# Mutating a minibinder against an archaeal aminoglycoside phosphotransferase domain-containing protein

Target sequence: MVHGDFHPWNVMFHKGTDFTVLDRSRGEYGEAADDVSAMTINYLFFGLLKTEGNAIDRGLKKLYNLFFDTYLEKTCNYELLEIIQQFYAFRWLVVASPVWYPNISLDTHRKLFNFIKNVLEAKTFEYKEVDGYFE

Starting binder: MSRRRRRRLKFLMQIIKEILDTADDEQFEQILEALIKYGINSDDDVDGLVNIVLEWAKIIKKKKQ

The predicted pose of the binder on its target:
């Protein structure tokens, strides 16, 4: 378990239909929105880094949408879309902190902070149009 | 507990949004520098947010005057 729970080849997304783990975590010690934001933000970040401008990588965006489509179908937790915004904003501040990524460009930082501002204005999180938040 | 943490996070993020909306390019660089110095620990998110809000508020207030 120490060697690969969240490596880039994360089996949970490619083989991943086991959303029961996310439900159990939410039920005991966590907020589902916190868990979902933490698990998905790297696809957004690396998807952003693979392109120029505000669009994220097409393949990573498809995986991101598939995660949310499947999660909502399996759990019916649509309330998550009303509360995940502040968790994404917090996660982006962590990403922007240079502990793990000390060489993020100023331009990329601007996009991350645009996401923070825009997502905090949104009443409902629109995951299918997630690149729009970087603008 | 989780509801209270969520409401506190929402409140602090609203303040952070206002700060980020106000900052010019020079202030943005100072905001990034402060983030490096104080950091945000994912395990202690509320206390980290309070600290960073205080530091960023000083940056915005100082430059504005």
């Amino acid at each position: 378990m120490v060697h690969g729970d969240f490596h880039p080849w994360n089996v949970m997304f490619h083989k991943g239909t086991d959303f029961t783990v996310l439900d159990r975590s939410r039920g005991e010690y966590g907020e589902a929105a916190d868990d979902v934001s933490a698990m998905t933000i790297n696809y957004l970040f690396f998807g952003l880094l693979k392109t120029e401008g505000n669009a994220i990588d097409r393949g990573l965006k498809k995986l991101y949408n598939l995660f949310f489509d499947t999660y909502l179908e399996k759990t019916c937790n649509y309330e998550l879309l009303e509360i995940i915004q502040q968790f994404y904003a917090f996660r982006w501040l962590v990403v922007a902190s240079p502990v793990w990524y000390p060489n993020i460009s100023l331009d990329t930082h601007r996009k991350l902070f645009n996401f923070i501002k825009n997502v905090l204005e949104a009443k409902t999180f629109e995951y299918k149009e997630v690149d729009g938040y970087f603008e | 507990m989780s509801r209270r943490r969520r409401r506190r996070l929402k409140f602090l993020m609203q303040i952070i949004k206002e700060i980020l909306d106000t900052a010019d390019d020079e202030q943005f660089e100072q905001i990034l520098e402060a983030l490096i110095k104080y950091g945000i620990n994912s395990d202690d998110d509320v206390d980290g947010l309070v600290n960073i809000v205080l530091e960023w508020a000083k940056i915005i207030k100082k430059k504005k005057q």

All structures and effects below were computed, and none was measured.

## The first two binder helices

Design 1 carried M13H, and modelling suggested much looser binding than for the starting binder. Met13, on helix 1, had rested against the target's Gln86, Ala89, Phe90, Leu93 and Leu120, whereas the histidine variant could not be placed reliably. This largely hydrophobic patch probably tolerated a polar ring poorly.

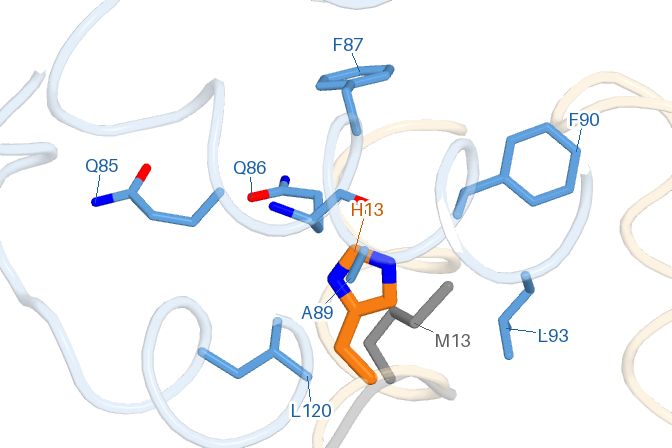
M13H overlaid on the earlier pose, with the old side chain gray, the new one orange and target residues, including Phe90, Leu93 and Leu120, blue. Only one of the repeated predictions is pictured each time, with dashes for its possible hydrogen bonds; the text follows the consensus of the predictions, so the two can differ.

Design 2 introduced I36E, and my guess from the prediction was that it strengthened binding. Both side chains at this helix 2 position touched target Pro98, so the local contact did not explain the gain. In the following binder loop, Asn41 gained a backbone hydrogen bond to target Trp100, and Asp43 met target Arg91, although it also approached the like-charged target Asp34. This design became the current lead.

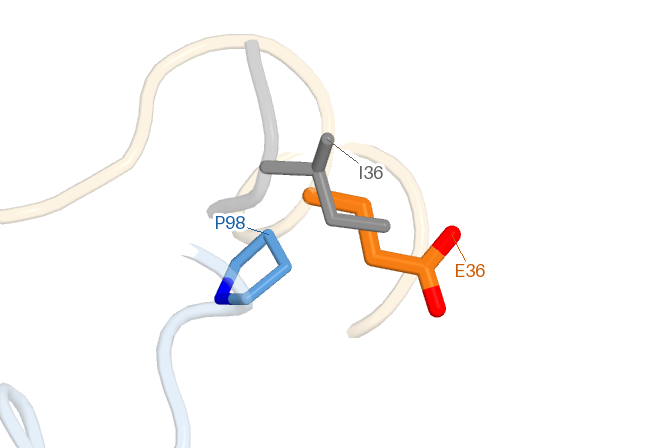
I36E beside target Pro98.

Design 3 combined K10R, E18Y and F28L, and the predicted outcome was no real change in binding. On helix 1, position 10 only grazed the target and position 18 made no lasting contact, before or after. On helix 2, Leu28 kept Phe28's contact with target Phe113 but lost target Arg110. Binder Ile31 also reached Phe113, perhaps compensating for the smaller side chain. These mutations were not kept.

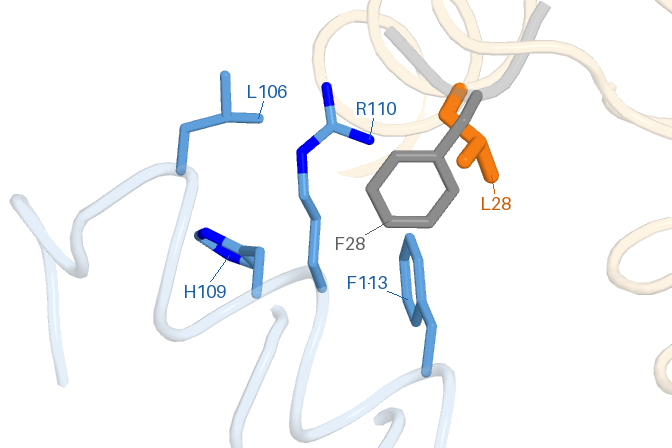
F28L with target Leu106, His109, Arg110 and Phe113.

For design 4, L9F, the modelled complex suggested the same binding as the current lead. Leucine and phenylalanine at this helix 1 position both lay against the target's Gln86, Phe87 and Phe90, so the ring found no new partner. Leu9 stayed.

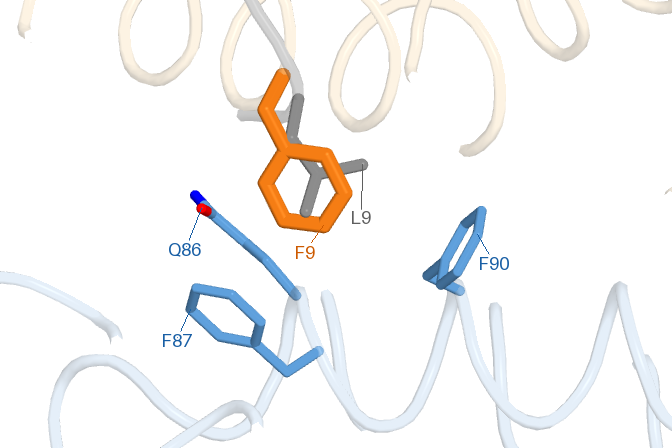
L9F with target Gln86, Phe87 and Phe90.

Design 5 brought together K17L, F28H and L32F, which I expected from the model to weaken binding greatly. Leu17 still touched the target's Leu120 and Glu121, but could not replace lysine's salt bridge to Glu121. His28 only brushed target Phe113, and Phe32 exchanged that residue for target Leu106. Losing both a charge pair and hydrophobic cover around Phe113 was a plausible cause, though no single mutation could be blamed.

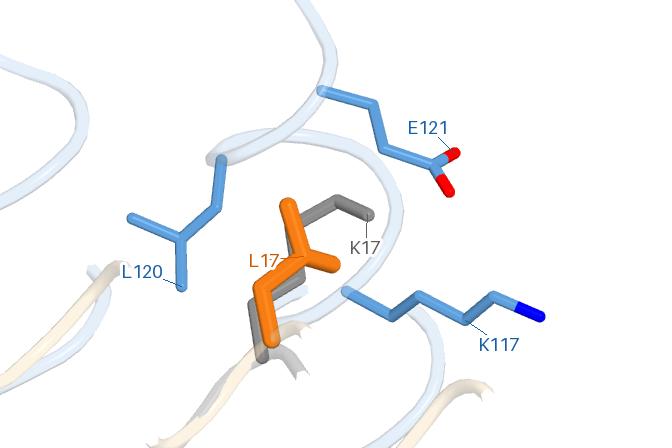
K17L with target Lys117, Leu120 and Glu121.

In design 6, the computed outcome of L20E, F28R and L32I was a large loss of binding. All three original side chains had touched target Phe113, with Leu20 on helix 1 also meeting the target's Ile116 and Lys117. No reliable binding geometry emerged for the variant. I suspected the cost of burying charged groups against a nonpolar surface.

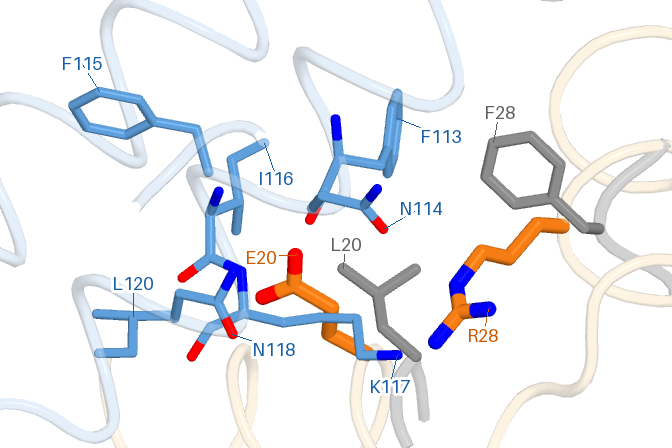
L20E and F28R overlaid on the earlier pose, near target Phe113, Ile116 and Lys117.

## The loop after helix 2

Design 7 carried D44I, and the modelled complex suggested tighter binding. Asp44 had scarcely reached target Phe90, whereas isoleucine settled against both that ring and target Phe87. A branched hydrocarbon probably suited these aromatics better than a carboxylate, which prefers water. Binder Ser42 also gained a backbone hydrogen bond to target Arg91, and binder Asp43 no longer sat close to target Asp34. The current lead now held I36E and D44I.

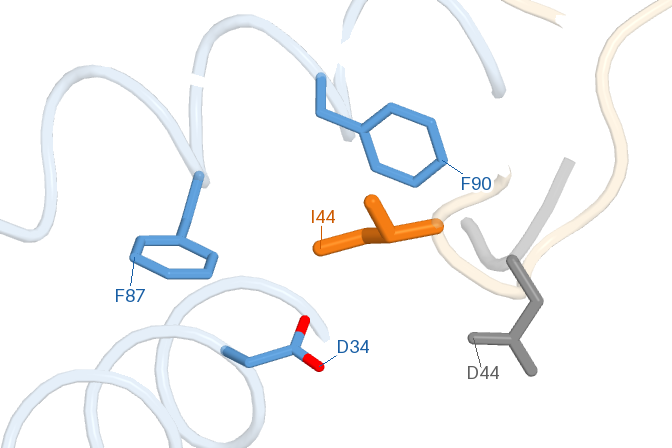
D44I with target Asp34, Phe87 and Phe90.

## Along the target helix bearing Phe113

Design 8 tested L32I alone, and my reading of the prediction was weaker binding. Like leucine, Ile32 touched the target's His109 and Phe113, but binder Ile40 lost its backbone hydrogen bond to target Ser97. Isoleucine branches closer to the backbone and favors helices less, which may have disturbed helix 2 and the loop beyond it. Leu32 was retained.

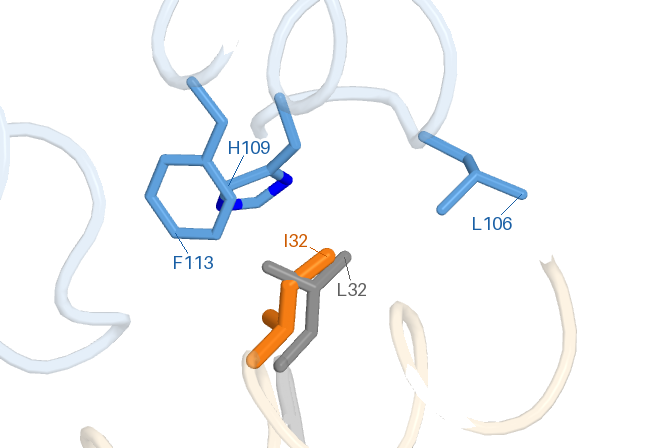
L32I with target Leu106, His109 and Phe113.

Design 9 combined D21A, F28L and E36Y, with a loss of binding as the predicted outcome. Ala21 removed a negative charge near target Glu121, and Tyr36 still touched target Pro98. Leu28 lost the contact Phe28 had made with target His109, and the hydrogen bond from binder Ile40 to target Ser97 again disappeared. The three effects could not be separated, and all three mutations were dropped.

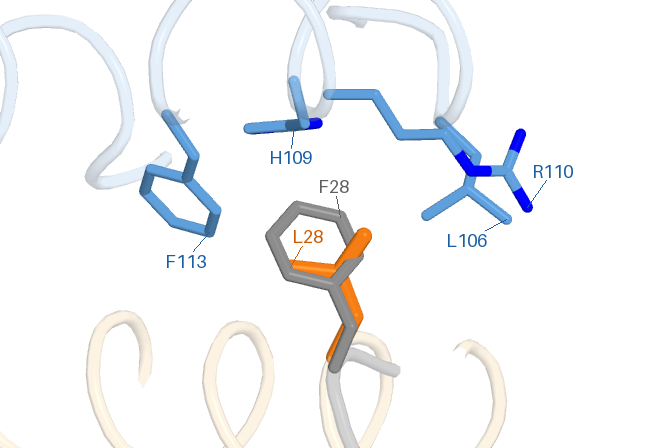
F28L amid target Leu106, His109, Arg110 and Phe113.

For design 10, D21S, the model suggested no change in binding. Serine at this helix 1 position removed the like-charge pairing with target Glu121 and lightly touched target Lys117. However, binder Lys17 lost its salt bridge to Glu121, possibly cancelling any benefit. Asp21 stayed.

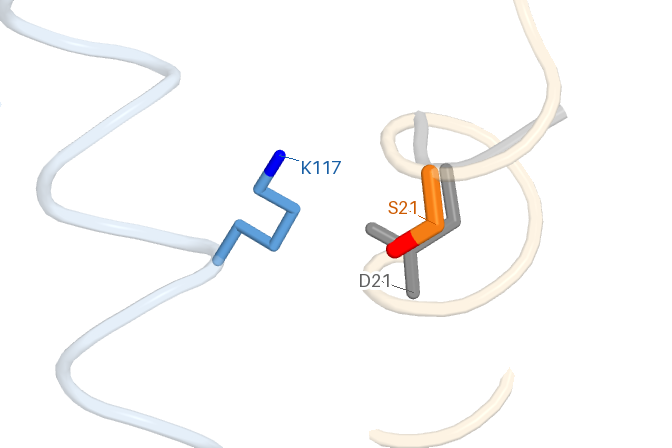
D21S beside target Lys117.

## Across the binder helices and loop

Design 11 carried L9F, T22K and G39P, and my guess from the computed result was stronger binding. Phe9 reached target Phe90, which Leu9 had stopped touching once D44I was added. Loop residue Pro39 rested on target Val99, which glycine had only skimmed, while position 22 on helix 1 still made no stable contact. Proline may have stiffened the loop, and the previously neutral L9F may have mattered more in this background, but neither idea was tested separately. All three mutations entered the current lead.

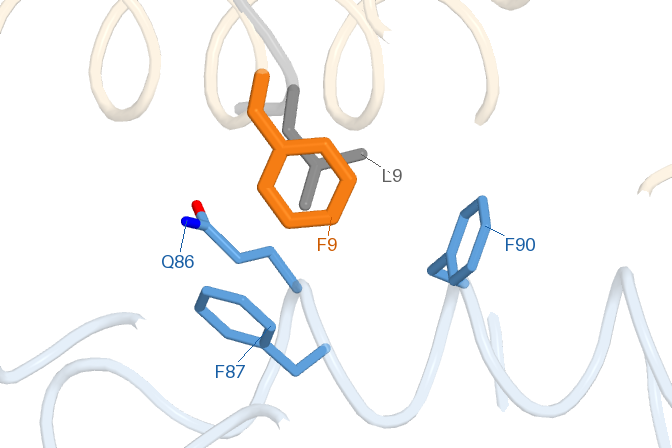
L9F beside target Gln86, Phe87 and Phe90.

In design 12, the predicted outcome of K10R was essentially unchanged binding. Arginine preserved both the positive charge and the contact with target Gln86, and no other contacts shifted. Lys10 was retained.

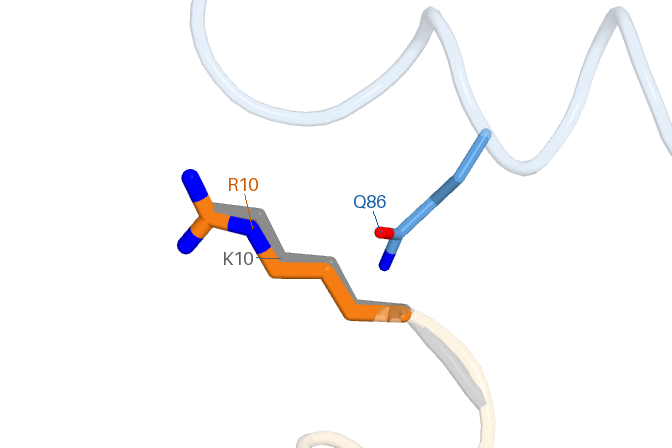
K10R beside target Gln86.

Design 13 introduced D21E, and the modelled complex suggested binding comparable to the current lead. The longer side chain reached target Lys117 but remained near the negative charge of target Glu121. Like serine, it offered no apparent advantage and was not adopted.

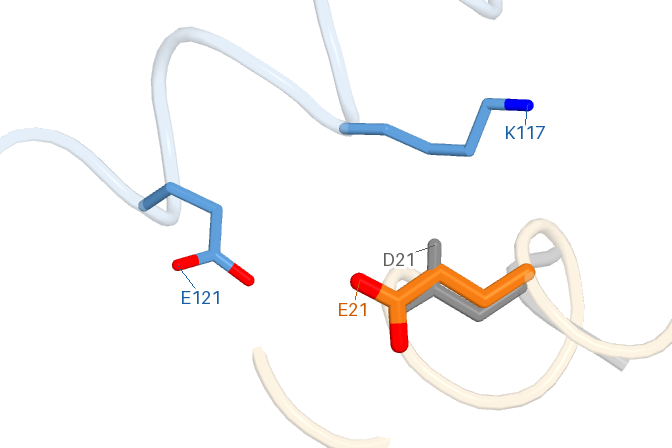
D21E with target Lys117 and Glu121.

Design 14 carried F28M, which I expected from the model to leave binding about the same. Phe28 had spanned the target's Leu106, His109, Arg110 and Phe113, while methionine kept only Phe113, joined there by binder Ile31. Together with design 3, this hinted that nonpolar cover of Phe113 mattered more than the ring's full reach. Phe28 stayed.

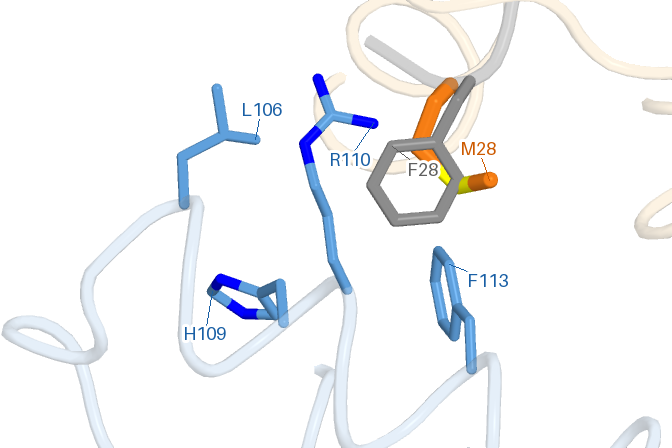
F28M with target Leu106, His109, Arg110 and Phe113.

Design 15 combined R6Q, E36D and D43N, and the computed outcome was no appreciable change in binding. On helix 1, Gln6 leaned on target Tyr29, which arginine had only grazed. Asp36 preserved the negative charge and the contact with target Pro98, and loop position 43 remained at the fringe of target Phe90. The changes were conservative or peripheral, and none was carried forward.

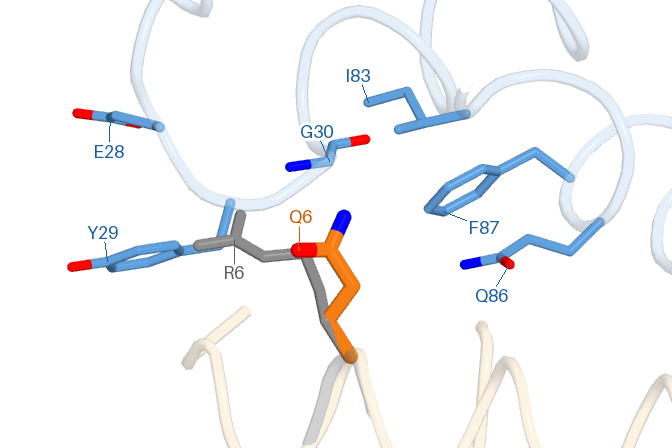
R6Q with target Glu28, Tyr29, Gly30, Ile83, Gln86 and Phe87.

For design 16, S42P, the modelled complex suggested neither tighter nor looser binding. Pro42 kept the loop's backbone hydrogen bond to target Arg91 and added contacts with the target's Val94 and Trp100, while binder Met1 left target Phe87. The contacts did not explain why the extra packing brought no gain. Ser42 remained.

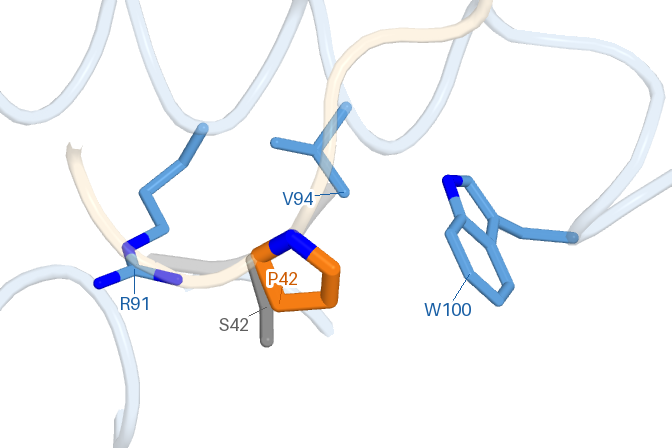
S42P with target Arg91, Val94 and Trp100.

## The whole interface

Design 11 was the best overall, carrying L9F, T22K, I36E, G39P and D44I. It had a confidently modelled interface and was predicted to bind far better than the starting binder.

Final binder: MSRRRRRRFKFLMQIIKEILDKADDEQFEQILEALEKYPINSDIDVDGLVNIVLEWAKIIKKKKQ

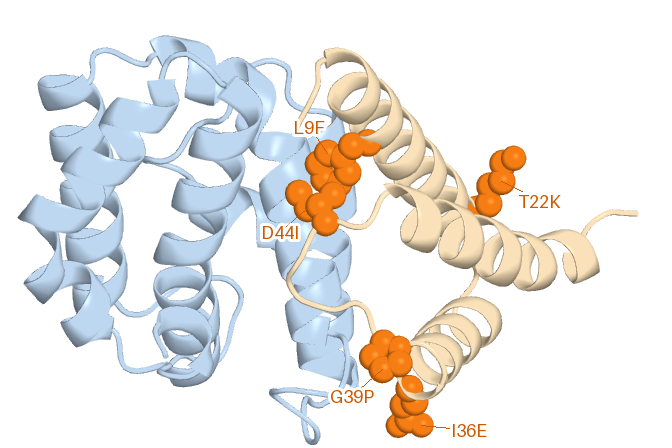
The final complex, with the target pale blue, the binder pale orange and the mutated side chains as orange spheres.

The predictions favored hydrophobic side chains over two target patches. Binder Phe9, Met13, Ile40, Ile44, Leu49 and Trp56 covered the patch formed by Phe87, Phe90 and Leu93, where replacing an aspartate with isoleucine helped. Binder Leu20, Phe28, Leu32 and Leu35 surrounded target Phe113. Position 28 accepted methionine, whereas position 32 preferred leucine even to its isomer isoleucine.

Around these patches, the predictions favored glutamate over isoleucine at binder position 36, with aspartate apparently tolerated. The best model also placed binder Pro39 against target Val99, held a salt bridge from binder Lys17 to target Glu121, and joined the loop to the target's Arg91 and Ser97 through backbone hydrogen bonds, although these contributions were not isolated. Single mutations at binder positions 10, 21 and 42 made little difference. The changes to avoid, according to the predictions, were histidine at position 13, isoleucine at position 32, and combinations that put polar or charged side chains against target Phe113.